The target is the addiction module toxin RelE.

Target sequence: MNENRKKLEVVFYCTEVGTEPVRDWLQELSKIDKKTIGEDIKTVQYGWPIGMPLIDSLSHGLWEVRSKLSDGRIARILFFMEQNMMILVHAFFKKTQKTPKMELHLARKRKRQFELN

Starting minibinder: MLIESLLNDDDDDDLSKYPEVILQIENEEEFDLAYKAYKAAYRRAKRKGKLTPEKLREFDALAIAFWKAFQRLEEERRAQ

Computed backbone of the complex, before any changes:
């Protein structure tokens, strides 16, 4: 039964031209900050659905994980669910409490594009 | 629906009635409201040190119900 320890598989959204925006965004962070985000994602990934208190619903099937980074910034990672895949579609730093409309629009567009494929 | 009662927060409130309410959520707006209330209730209990094993079991049941409700609503959306 070890194959079910991980409840979700993490997938990076890939654009039509083959880039992975969230992976690229993460690669620009320090090693410690990448580790912090990875641990928060892993908590959701392994505890699902029990891990739900750790994520926010953003409507339209979008969800958010927040990670506090070493410099005090809050990383916000937007994802949606497809079967047992946690598909990471957008990442940015918090400037306000609410997720800005522009970030939501981009995430929704990417979700729609994924679903059409 | 009694979804707003999660916001009103009696930390001793028995949460066992809410999974059935959550499973009957009819749309995204109700889901989002209920989900916000659920998270607020969880954060209050955690802040006040009231996440006993029994309370955590109740919150786990809510999480399971939310996931089932979400999946049903997503399937309905895709069928449209």
């Amino acid at each position: 039964m070890n194959e079910n320890r991980k409840k979700l598989e993490v997938v990076f959204y890939c654009t039509e031209v083959g880039t992975e925006p969230v992976r690229d965004w993460l690669q620009e962070l320090s090693k410690i900050d990448k580790k912090t985000i990875g641990e928060d994602i892993k908590t959701v990934q392994y505890g699902w659905p029990i891990g739900m208190p750790l994520i926010d619903s953003l409507s339209h099937g979008l969800w958010e994980v927040r990670s506090k980074l070493s410099d005090g910034r809050i990383a916000r990672i937007l994802f949606f669910m497809e079967q047992n895949m946690m598909i990471l579609v957008h990442a940015f730093f918090k400037k306000t409490q609410k997720t800005p409309k522009m970030e939501l629009h981009l995430a929704r567009k990417r979700k729609r594009q994924f679903e059409l494929n | 629906m009694l979804i707003e009662s999660l916001l009103n927060d009696d930390d001793d409130d028995d949460l066992s009635k809410y999974p059935e309410v959550i499973l009957q959520i009819e749309n995204e707006e109700e889901f989002d409201l209920a989900y916000k209330a659920y998270k607020a209730a969880y954060r209050r209990a955690k802040r006040k040190g009231k996440l006993t094993p029994e309370k955590l079991r109740e919150f786990d049941a809510l999480a399971i119900a939310f996931w089932k409700a979400f999946q049903r609503l997503e399937e309905e959306r895709r069928a449209q």

All structures and binding effects here are computed rather than measured, and may be mistaken.

## Mutant 1: E28D

The predicted affinity conferred by E28D falls far below that of the starting design. Binder Glu28, in helix 3, hydrogen-bonds to the backbone of target His60. Aspartate keeps the charge but may be too short to reach, although the mutant yields no reliable pose to check.

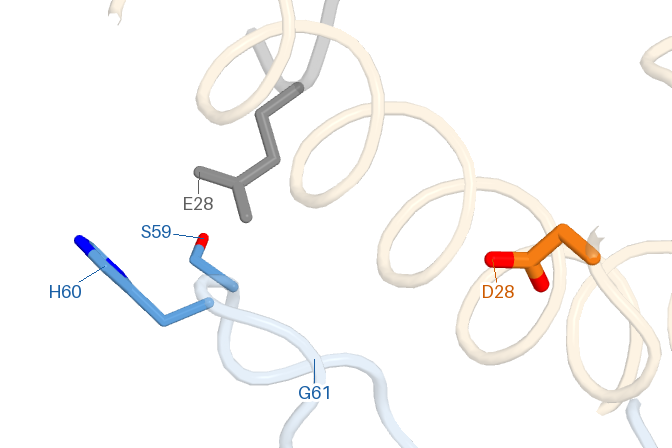
E28D laid onto the starting pose, with the old side chain gray, the new one orange, and target Ser59, His60 and Gly61 blue. Here and below, any dashes link polar atoms that lie close in one sampled model; the description keeps to bonds found in a majority of the models.

## Mutant 2: I64L and W67F

For I64L with W67F, the calculation gives tighter binding. In binder helix 4, Leu64 rests on target Pro49, whereas isoleucine touched Ile50. Phe67 keeps tryptophan's packing against target Trp48, Pro49 and Met81, so a smaller ring apparently suffices for this hydrophobic patch.

Helix 3 also adjusts: binder Tyr38 replaces Tyr35 in hydrogen-bonding to the target's Met52 backbone. Neither substitution can be credited alone, and both enter the running best.

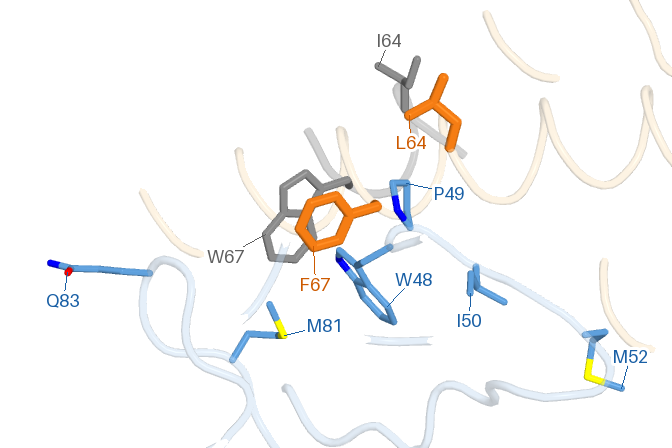
I64L and W67F beside target Trp48, Pro49, Ile50 and Met81.

## Mutant 3: Y42F and L64F

The modelled complex with Y42F and L64F holds together far less tightly than the running best. Without its hydroxyl, binder residue 42 keeps target Pro53 but loses Met52. The bulkier Phe64 spans target Pro49 and Ile50, while binder Tyr38 also loses Met52. A loosened grip on that loop could explain the drop, but either substitution might be responsible.

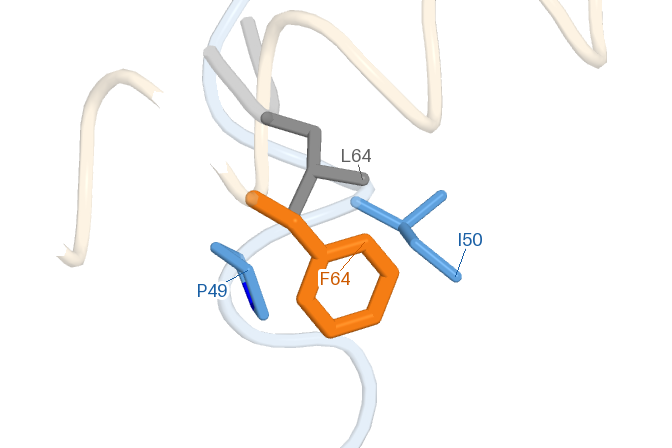
L64F beside target Pro49 and Ile50.

## Mutant 4: E28Q

The binder is changed by E28Q, and a severe impairment of predicted binding follows. Gln28 only grazes target Ser57, Ser59 and His60, losing glutamate's backbone hydrogen bond. Since aspartate also fares poorly, the position seems to need both length and charge.

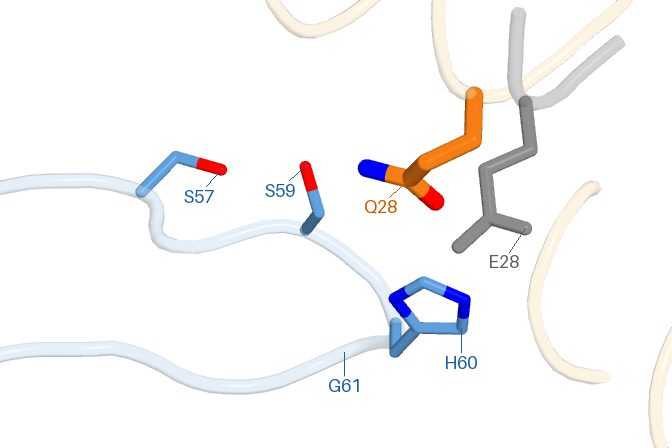
E28Q near target Ser57, Ser59 and His60.

## Mutant 5: F67L

Once F67L is introduced, the design is expected to bind much more weakly. Binder Phe67 lies against target Trp48, Pro49 and Met81, but the leucine mutant cannot be placed with confidence. Tryptophan and phenylalanine both cover this patch, suggesting that it needs a broad aromatic face.

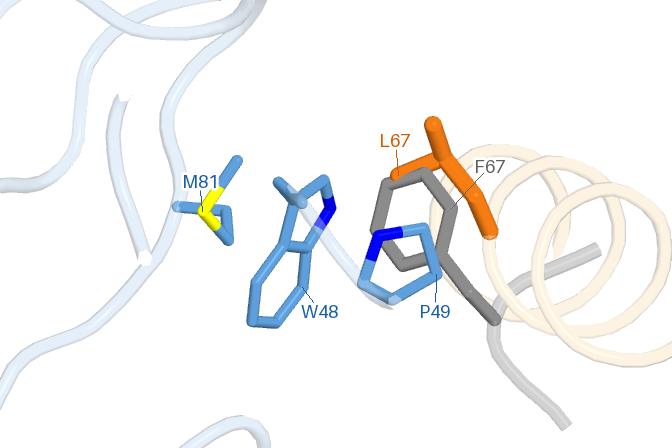
F67L with target Trp48, Pro49 and Met81.

## Mutant 6: F31H

With F31H, the binder is predicted to rank far below the running best. Binder Phe31 only brushes target Ser57 and Trp63, and the mutant has no dependable pose, so contacts do not explain the loss. A more polar ring may be unwelcome beside the target's indole.

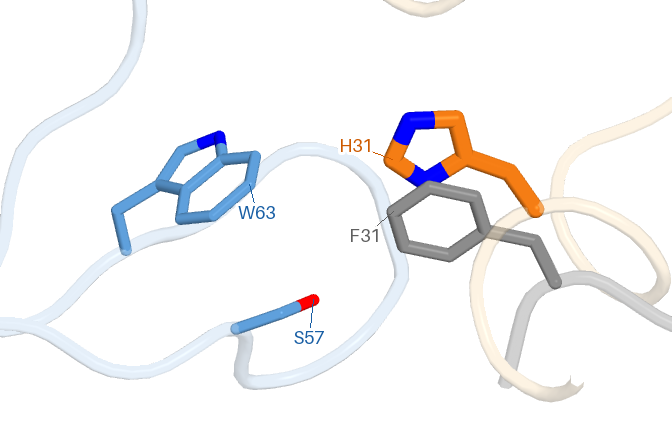
F31H next to target Ser57 and Trp63.

## Mutant 7: A63G

The computed affinity with A63G trails that of the running best by a wide margin. Binder Ala63 scarcely meets target Pro49, Ile50 and Gly51, and no trustworthy pose emerges for the mutant. Glycine's flexibility may destabilize helix 4, which presents Leu64 and Phe67.

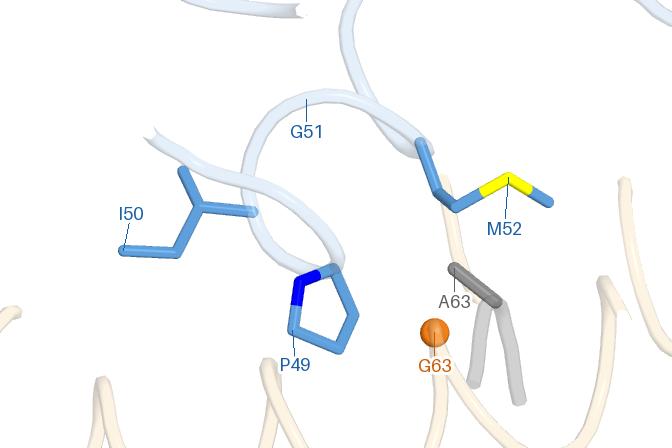
A63G beside the target loop from Pro49 to Met52.

## Mutant 8: Y35W

Tighter binding is computed for Y35W. Binder Tyr35, in helix 3, sits against target Asp56, Ser57 and Trp63. Tryptophan retains these strand contacts and adds a hydrogen bond to Asp56. The gain plausibly comes from pairing a large ring with a well-placed NH donor, and Trp35 is carried forward.

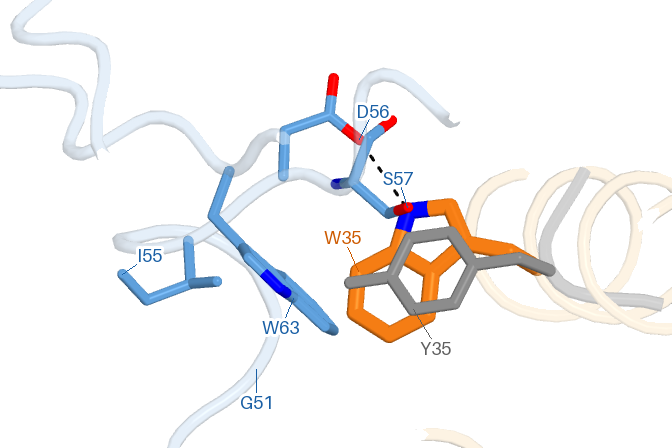
Y35W among target Asp56, Ser57 and Trp63.

## Mutant 9: D32N

The D32N mutant is predicted to form a much weaker complex than the running best. Binder Asp32 hydrogen-bonds to target Ser59. Asparagine is similar in size but neutral, and probably a poorer partner for the serine hydroxyl, though the mutant's placement is too uncertain to tell.

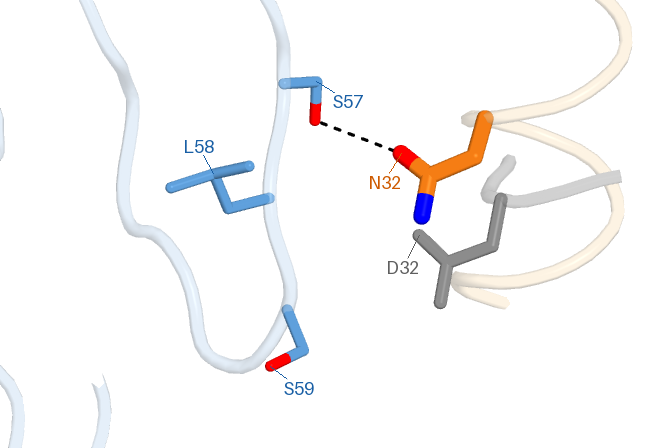
D32N alongside target Ser57, Leu58 and Ser59.

## Mutant 10: W35F

The binder receives W35F, and modelled binding is sharply impaired. Phe35 still meets target Ser57 and Trp63 and picks up Met52, but it has no side-chain donor and loses Asp56. Binder Tyr38 and Lys39 also let go of target Met52. New hydrogen bonds elsewhere apparently cannot compensate.

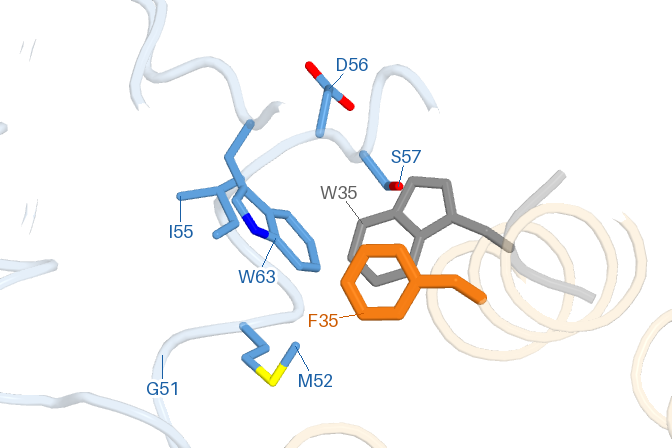
W35F with target Met52, Asp56, Ser57 and Trp63.

## Mutant 11: A63G

Once A63G is introduced, now alongside Trp35, the design becomes a far weaker binder in the prediction. Binder Ala63 again only skims the target loop, and the mutant again lacks a credible pose. The repeat is consistent with alanine supporting its own helix.

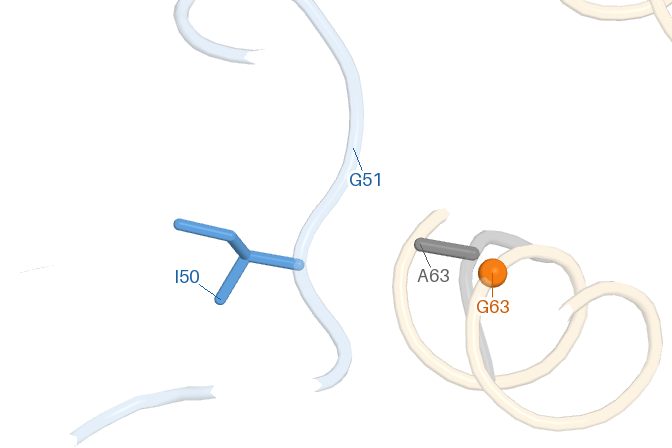
A63G near target Ile50 and Gly51.

## Mutant 12: F70S

With F70S, the binder is expected to rank above the running best. Binder Phe70, in helix 4, leans on target Gly61 and Trp63, which serine hardly reaches. However, binder Glu28 and Glu74 now pack against target His60, and binder Ala63 against target Ile50. Removing the ring may let the helices settle closer. Ser70 is kept.

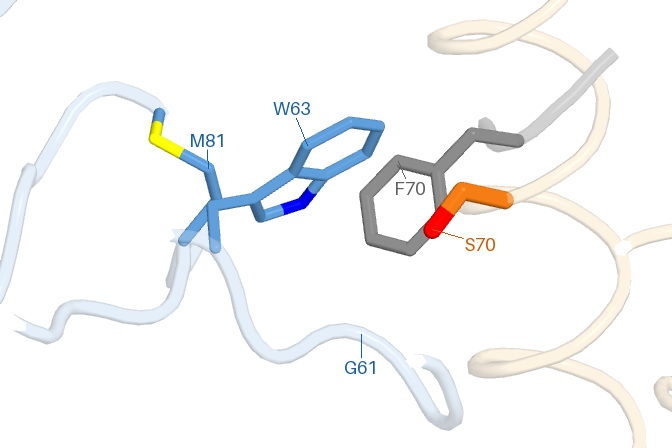
F70S beside target Gly61, Trp63 and Met81.

## Mutant 13: W35M

The affinity predicted for W35M lags far behind that of the running best. Binder Met35 keeps target Ser57 and Trp63 but loses both packing and hydrogen bonding with Asp56. As with phenylalanine, hydrophobic bulk alone seems unable to replace the indole.

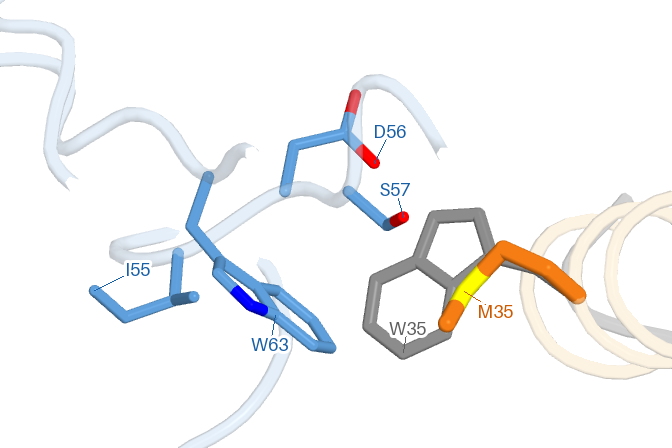
W35M among target Asp56, Ser57 and Trp63.

## Mutant 14: Y42L

For Y42L, the calculation gives weaker binding. Binder Tyr42 covers target Met52 and Pro53, whereas leucine reaches only Met52, and binder Tyr38 loses its hold on that methionine. Aromatic rings stack well on proline, which may be what leucine lacks.

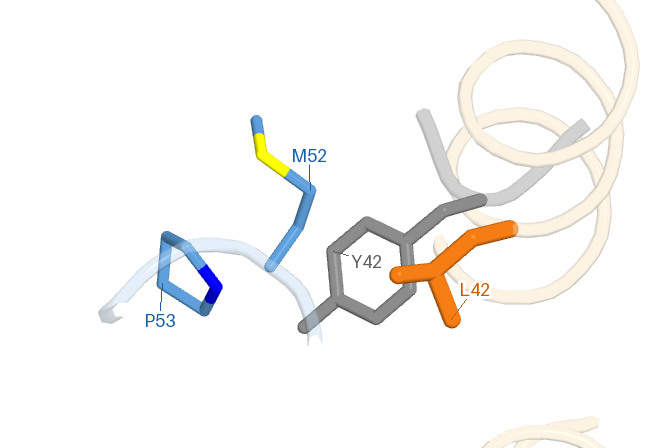
Y42L next to target Met52 and Pro53.

## Mutant 15: R78K

The modelled R78K complex is about as tight as the running best. In helix 4, lysine reproduces arginine's salt bridge to target Glu82 and its packing against Glu115, so either cation appears adequate. The binder retains Arg78.

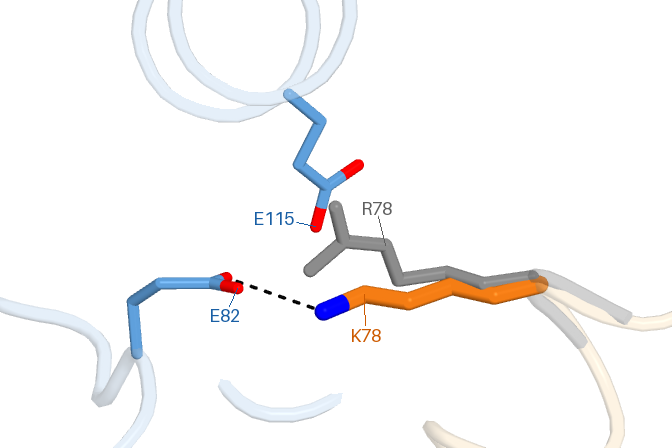
R78K with target Glu82 and Glu115.

## Mutant 16: K39W

The binder is changed by K39W, and predicted binding is impaired. Binder Lys39 lies along target Met52 and forms a salt bridge with Asp56. Tryptophan touches both, adds target Pro53 and hydrogen-bonds to Asp56, but gives up the charge pairing. Binder Tyr38 also loses its hydrogen bond to the target backbone. These losses probably outweigh the extra packing, and Lys39 stays.

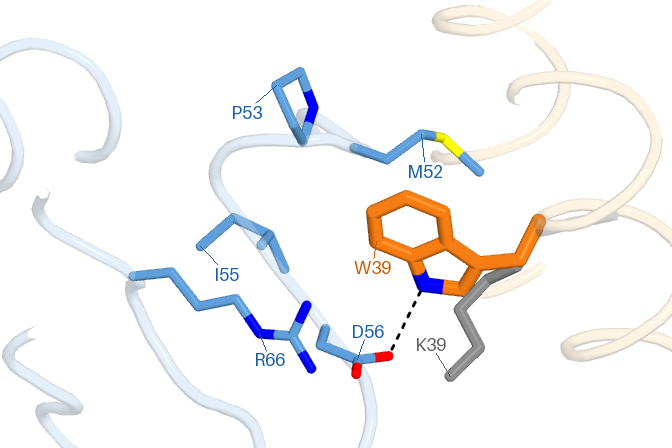
K39W beside target Met52, Pro53 and Asp56.

## What RelE wants from a binder

The best design overall is mutant 12, which carries Y35W, I64L, W67F and F70S and is predicted to bind far better than the start.

Final sequence: MLIESLLNDDDDDDLSKYPEVILQIENEEEFDLAWKAYKAAYRRAKRKGKLTPEKLREFDALALAFFKASQRLEEERRAQ

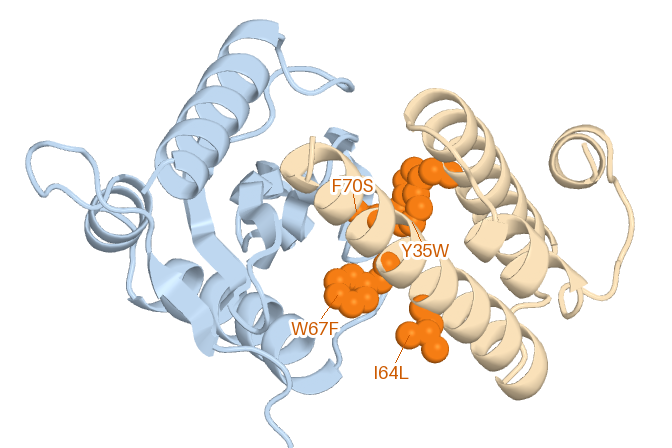
The final complex, with the target pale blue, the binder pale orange, and the Y35W, I64L, W67F and F70S side chains as orange spheres.

On binder helix 3, the predictions favor Glu28 and Asp32 as charged acceptors for the target's His60 backbone and Ser59, and Phe31 beside target Trp63. Position 35 does best with tryptophan, which both packs on the target's strands and donates a hydrogen bond to Asp56, the same acid that pairs with binder Lys39. Binder Tyr38 and Tyr42 hold the target loop at Met52 and Pro53.

On helix 4, they favor an aromatic residue at 67 against target Trp48 and Pro49, best seen as Phe67 together with Leu64, plus alanine at 63 and a small serine at 70. Either arginine or lysine serves at 78, opposite target Glu82. Binder Glu74 and Arg77 form salt bridges with target Lys111 and Glu115, respectively, though neither position is varied.

The predictions argue against shortening Glu28, neutralizing Glu28 or Asp32, putting histidine at 31 or glycine at 63, and trading the rings at 42 or 67 for leucine. They also disfavor Y42F combined with L64F, and giving up either the hydrogen bond or the salt bridge to target Asp56, even for additional packing.